The binder, a nanobody, covered a surface of the Pseudomonas DUF6957 domain-containing protein formed by an acidic helix, a second helix bearing hydrophobic side chains, and neighbouring loops. All structures and changes in binding described here came from prediction, not from measurement.

Target sequence: MPISIEDAFQFLYGEGEKVAGWSSDPEGLVSLAQDAFPGKPYCLVKRWVVAEMSGPEDELTALVFEGLLTKVIFAHEVVRDSRNRFPPGHWVRSNFGISYDHPCVFETGSTLYLLLGDGCRKQASLDTVFSLRP

Starting binder sequence: EVQLVESGGGVVQPGGSLRLSCAASGFTLYKVIMYWYRQAAGIERELIASILSSGGTSYVDSVKGRFTISRDNSENTMYLQMNSLRAEDTGLYYCASLVDDDGDEDNNYLYWGQGTLVTVSS

Folding the sequences together gives this model.
Amino acid sequence: MPISIEDAFQFLYGEGEKVAGWSSDPEGLVSLAQDAFPGKPYCLVKRWVVAEMSGPEDELTALVFEGLLTKVIFAHEVVRDSRNRFPPGHWVRSNFGISYDHPCVFETGSTLYLLLGDGCRKQASLDTVFSLRP
Amino acid sequence: EVQLVESGGGVVQPGGSLRLSCAASGFTLYKVIMYWYRQAAGIERELIASILSSGGTSYVDSVKGRFTISRDNSENTMYLQMNSLRAEDTGLYYCASLVDDDGDEDNNYLYWGQGTLVTVSS
């Protein structure tokens, strides 16, 4: 494991900036997402973290130039994945987002991550986020 | 099994050149972001170069103009051409890959090679 155990622990379990998510009926968020992105697969999640990528400025700039956000969602709990890729209760980590206009709807190329309840925002390096095995 | 194997490290004098290779197996480089990291003794590993699936490249300031990252998807191999080497470039060089697919958790990991040692000394 080439990552720092302390960095992984802080990312998974440490404090972060609180971020409000969807507090109403989860099916309302699904309906909102389906109206905005018809037919796109989704993953309802709880206990989520918006990871803000830290790293060399040129790397972050290159991602943005390609149309990617320098953000990733990690969630401790999948509630429901519309493609059944993960069972309820499993953790999930997205790839880089492509849009995050609605605060509870995080879009990647393949998936809408629908953010239930409160979560947090944390800074983390690429190798911390993409080497996690909770 | 996904595997990355670095090669091309060695001992070189200051001002010299080396070409590192990173051969991938167990997946193809299509839709993959590839990285080079290096680690000197007693220092945290640092990202030094990247190449996106689109071909876009990035470099940290300390290697710009001296190092060139490239990939050959038909050979399933990434390269790092290192020119004008300096003593401070000494270290263990790792390649890493990230598949741009969040369709399952196994495709969302950063995979690492074992490293290849580069020593720049007279």

Residues were numbered sequentially along each chain, not by an antibody scheme. Each candidate was made from and compared with the current lead, initially the starting binder.

## Candidate 1: S58H and N108H

Binder S58, in CDR2, lay against target D58 and hydrogen-bonded to E59, while the backbone of N108, in CDR3, bonded to target R93. When both became histidine, the predicted complex was weaker. No reliable pose emerged, and the effects of the two substitutions could not be separated.

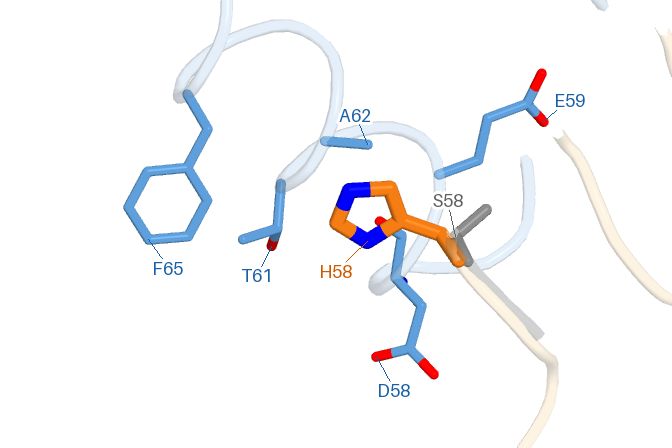
S58H, with the old side chain gray, the new one orange, and target D58, E59, T61, A62 and F65 blue. The close-ups each come from a single predicted structure, whose polar contacts are dashed; the discussion ignores those that don't recur across predictions.

## Candidate 2: L98E

Binder L98, in CDR3, rested on target F96 and F130. Under L98E, interaction was predicted to be disfavoured. The binder could not be placed with confidence, plausibly because burying a carboxylate against aromatic rings is costly.

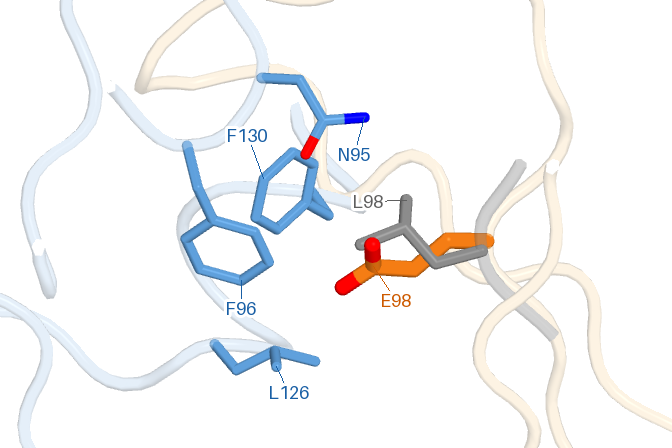
L98E laid onto the lead's pose, near target F96 and F130.

## Candidate 3: G56N and N108P

Binder G56, in CDR2, had no stable target contact, and N108 bonded through its backbone to target R93. The computed verdict on G56N with N108P was strongly stabilizing for binding, and this candidate became the current lead.

N56 hydrogen-bonded to target E66, while P108 kept the backbone bond and packed against target N95 and F130. Binder D106 and N107 gained hydrogen bonds to target T108 and R93, respectively, although binder R45 lost its salt bridge to target D127. Proline may have stiffened CDR3 in a suitable shape, but neither substitution was tested alone.

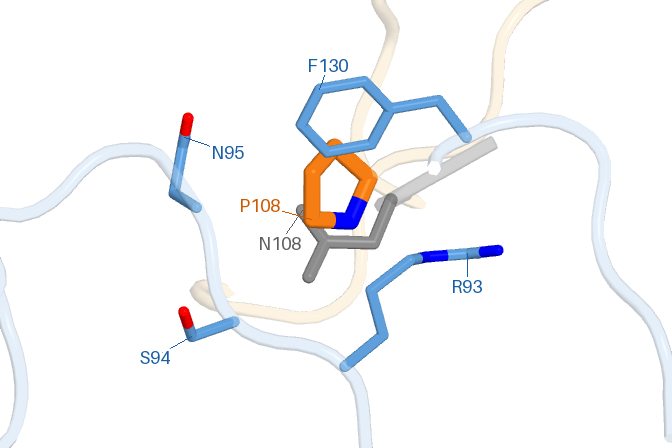
N108P with target R93, S94, N95 and F130.

## Candidate 4: L110N

Binder L110, in CDR3, contacted target L126, D127 and F130 and shared a backbone hydrogen bond with F130. With L110N, predicted affinity fell sharply. No dependable pose was obtained; a polar amide probably could not replace leucine on this largely hydrophobic patch.

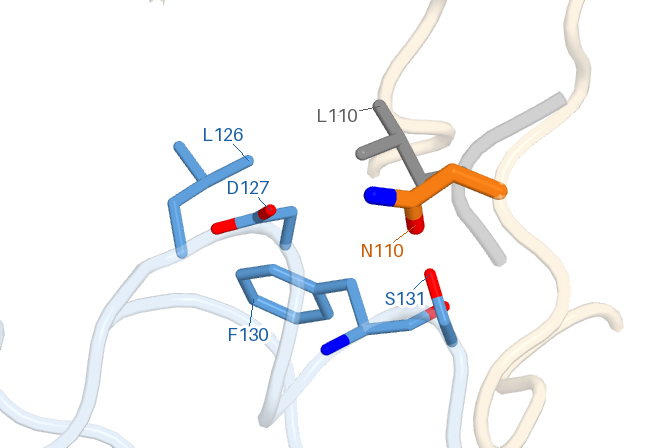
L110N laid onto the lead's pose, near target L126, D127 and F130.

## Candidate 5: Y35M and D106S

Binder Y35, in CDR1, touched target L126. D106, in CDR3, hydrogen-bonded to target T108, S110, T111, Y113 and the N95 backbone. When Y35M and D106S were introduced, the modelled complex was far weaker. Its geometry was uncertain. Serine may have been unable to sustain the polar network, although Y35M could also have contributed.

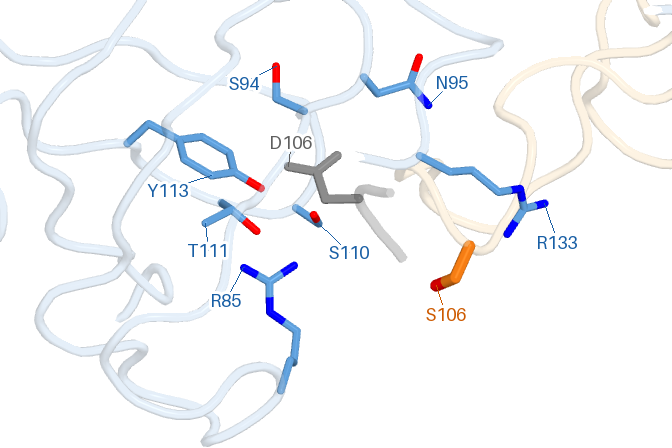
D106S laid onto the lead's pose, near target N95, S110, T111 and Y113.

## Candidate 6: D106E and Y109F

Binder D106 held that same network, while nearby Y109 lay against target F130, S131 and R133 and hydrogen-bonded to R133. Under D106E with Y109F, predicted interaction was essentially unaffected, and the current lead was retained.

E106 kept the bonds to target N95, T108, S110 and Y113, and F109 kept its packing without the hydrogen bond. The polar site apparently accepted a carboxylate on a longer side chain.

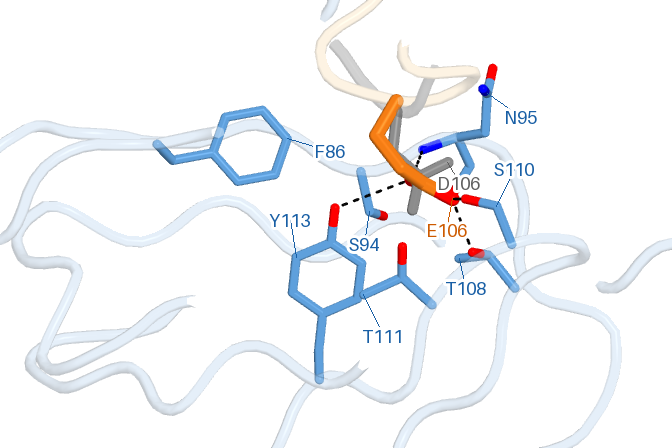
D106E with target F86, N95, T108, S110, T111 and Y113.

## Candidate 7: Y109F

Y109F alone removed the binder hydroxyl that bonded to target R133. The computed verdict was neutral for binding, and the substitution was not kept. F109 settled against target R93 and R133, suggesting that the hydroxyl was dispensable while the ring remained.

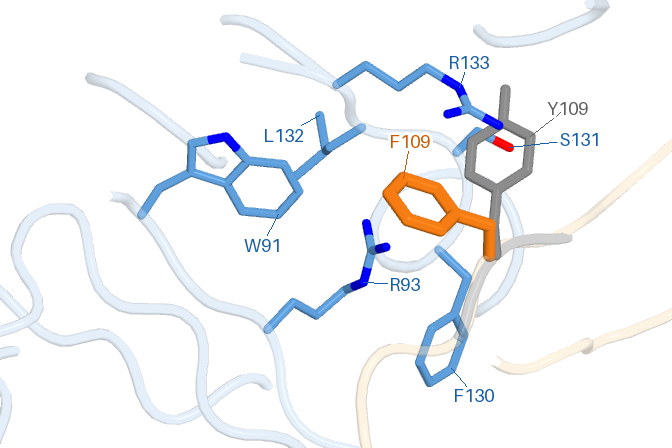
Y109F with target R93, F130, S131 and R133.

## Candidate 8: D106G

D106G removed the binder side chain that bonded to target N95, T108, S110, T111 and Y113. Predicted affinity dropped steeply, and no well-defined pose remained. Since glutamate had been tolerated, loss of the carboxylate was the likely cause, perhaps compounded by the flexibility of glycine.

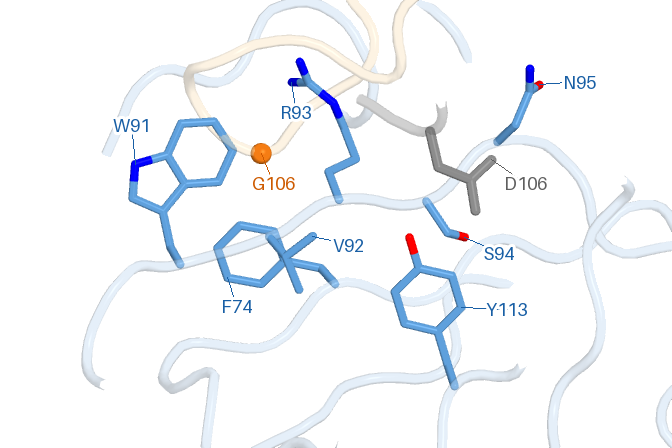
D106G laid onto the lead's pose, near target S94, N95 and Y113.

## Candidate 9: S50F and D100I

Binder S50, in CDR2, hydrogen-bonded to target E59, whereas D100, in CDR3, had no persistent partner. When S50F and D100I were introduced, the predicted complex was weaker.

F50 contacted target D58, E59 and A62, and I100 reached target L68 and F96. Binder Y35 left target L126 to bond with E59, and binder N56 lost its bond to target E66. The added packing may not have repaid these disruptions, though neither substitution could be blamed individually.

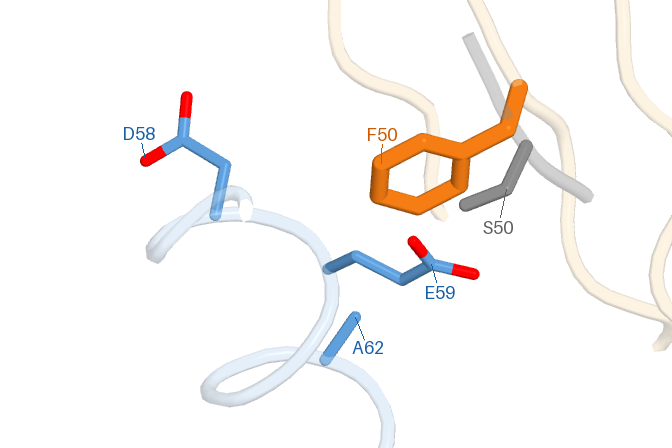
S50F with target D58, E59 and A62.

## Candidate 10: S54W

Binder S54, in CDR2, hydrogen-bonded to target E66. Under S54W, interaction was predicted to be about the same, leaving the current lead in place. W54 leaned on E66, and the backbones of binder residues 53 and 54 bonded to it. These gains may only have offset the loss of the serine hydroxyl.

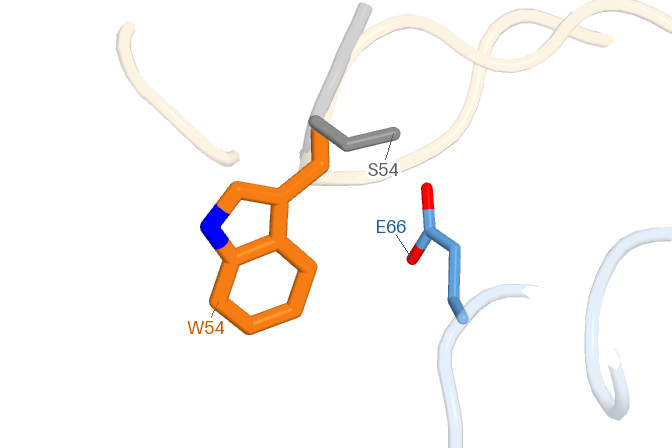
S54W with target E66.

## Candidate 11: S54R

S54R replaced the same binder serine, a partner of target E66, with a positively charged residue. The computed verdict was stabilizing for binding, and the candidate became the current lead.

R54 packed against E66, which bonded to the backbones of binder residues 53 to 55, and binder I33 met target F96. Because tryptophan had made similar contacts without benefit, attraction to the acidic helix may have helped, although no salt bridge appeared.

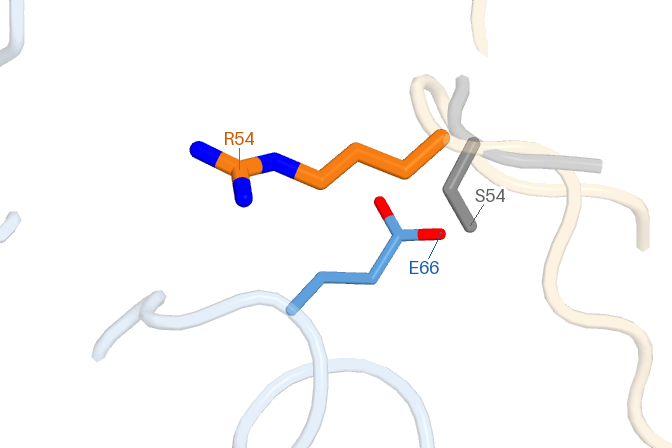
S54R with target E66.

## Candidate 12: S53I

Binder S53, in CDR2, engaged target E66 through its backbone only. With S53I, predicted affinity rose, and the substitution was carried into the current lead.

I53 kept that bond and added no contact of its own. Elsewhere, binder Y37 and R45 met target I3, and the binder E105 backbone bonded to target R85. The local contacts did not explain the gain.

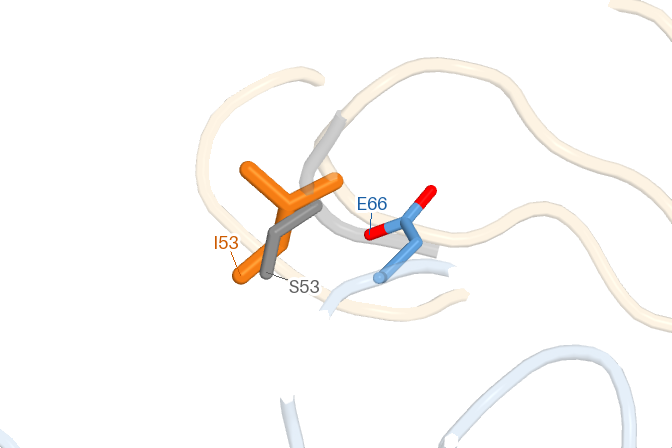
S53I with target E66.

## Candidate 13: S58K

Binder S58 sat against target D58 and E59, hydrogen-bonding to the latter. When S58K was introduced, the modelled complex was much weaker. K58 lay instead on target A62 and F65, and binder contacts from I33, Y37 and R45 were lost. Despite its complementary charge, lysine was probably too long for the site.

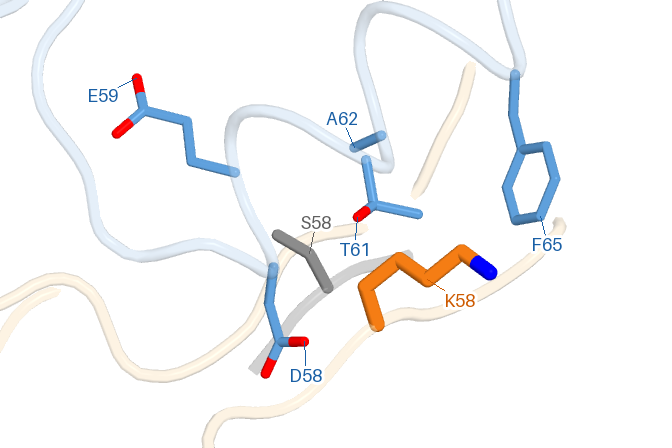
S58K with target D58, E59, A62 and F65.

## Candidate 14: L52Y

Binder L52, in CDR2, fitted against target A62, L63 and E66. Under L52Y, interaction was predicted to be strongly disfavoured. Y52 retained those partners and added a hydrogen bond to target E59, but binder I53 lost its bond to target E66, and binder Y37 and R45 left target I3. The larger ring may have shifted the binder.

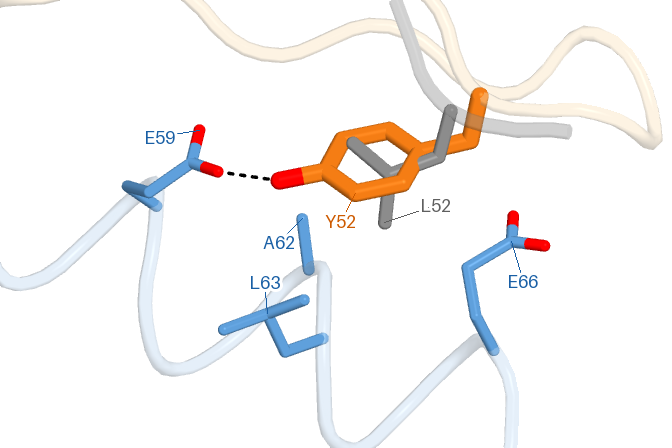
L52Y with target E59, A62, L63 and E66.

## Candidate 15: L98I

L98I changed the branching of the binder side chain resting on target F96 and F130. The computed verdict was neutral for binding, so the current lead stood. I98 touched both rings as well as target L126, suggesting that a similarly sized aliphatic residue sufficed.

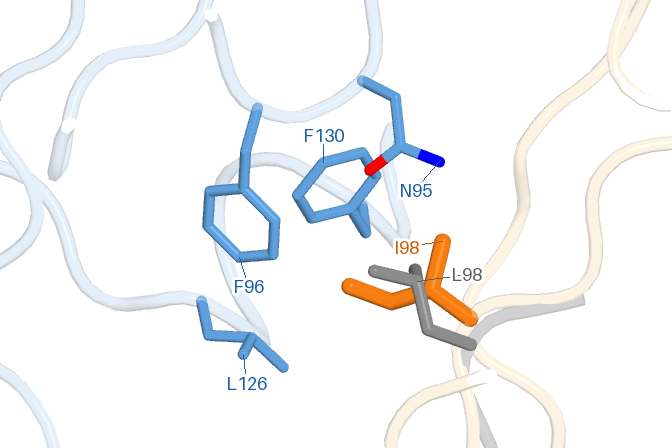
L98I with target F96, L126 and F130.

## Candidate 16: Y35M and L98Y

Binder Y35 contacted target L126, and L98 contacted target F96 and F130. With Y35M and L98Y together, predicted affinity fell markedly. No trustworthy arrangement of the complex was found. Tyrosine may have crowded position 98, but Y35M, present in another much weaker candidate and never tested alone, could also have been responsible.

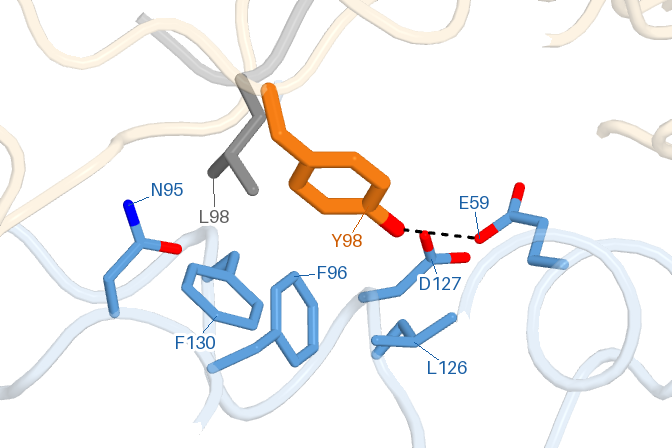
L98Y with target F96, L126 and F130.

## Candidate 17: S58R

Binder S58 lay against target D58 and E59 and bonded to E59. When S58R was introduced, the predicted complex was far weaker. R58 touched target D58, E59 and A62 without that hydrogen bond, and binder D61 came close to the like-charged target D58. As with lysine, poor fit appeared to outweigh favourable charge.

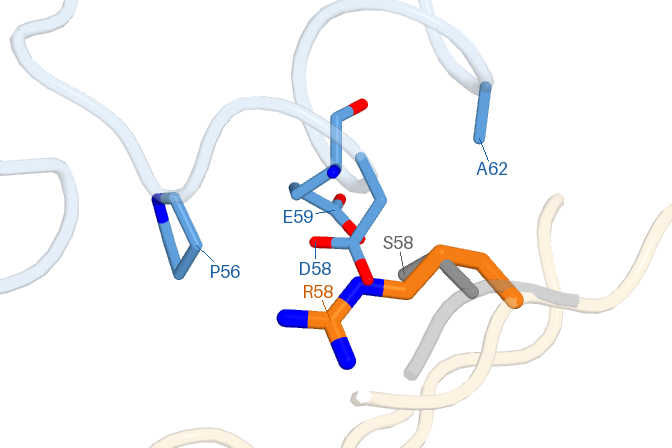
S58R with target P56, D58, E59 and A62.

## Final design and target preferences

Candidate 12 was the best overall. It carried S53I, R54 in place of serine, G56N and N108P, and was predicted to bind far better than the starting binder.

Final binder sequence: EVQLVESGGGVVQPGGSLRLSCAASGFTLYKVIMYWYRQAAGIERELIASILIRGNTSYVDSVKGRFTISRDNSENTMYLQMNSLRAEDTGLYYCASLVDDDGDEDNPYLYWGQGTLVTVSS

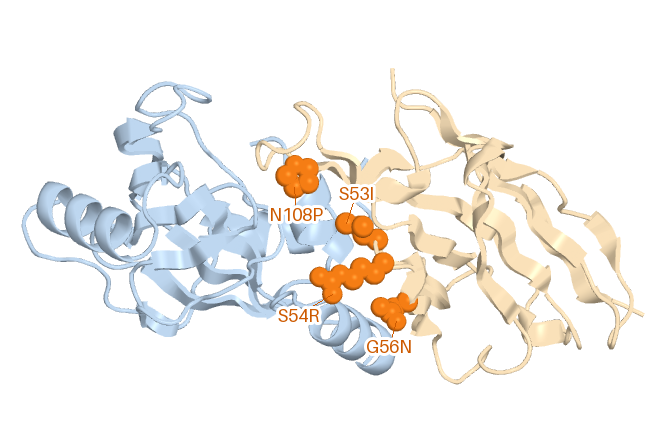
The final complex, with the target pale blue, the binder pale orange and side chains differing from the start as orange spheres.

In CDR3, the predictions favoured aliphatic side chains on the patch formed by target F96, L126 and F130: leucine or isoleucine at binder position 98, and leucine at 110. They also favoured a carboxylate at binder position 106, facing target T108, S110 and Y113. Either tyrosine or phenylalanine served at 109, and proline at 108 was supported jointly with asparagine at 56.

Along the acidic helix, the predictions favoured serine at binder position 58, leucine at 52, isoleucine at 53 and arginine at 54, with the CDR2 backbone bonding to target E66. Keeping binder Y35 and S50 appeared prudent, though both were changed only in pairs. The substitutions to avoid were those placing charged or amide side chains on the hydrophobic patch, removing the carboxylate at 106, or adding bulk at 52 or 58, even where the new charge complemented the target.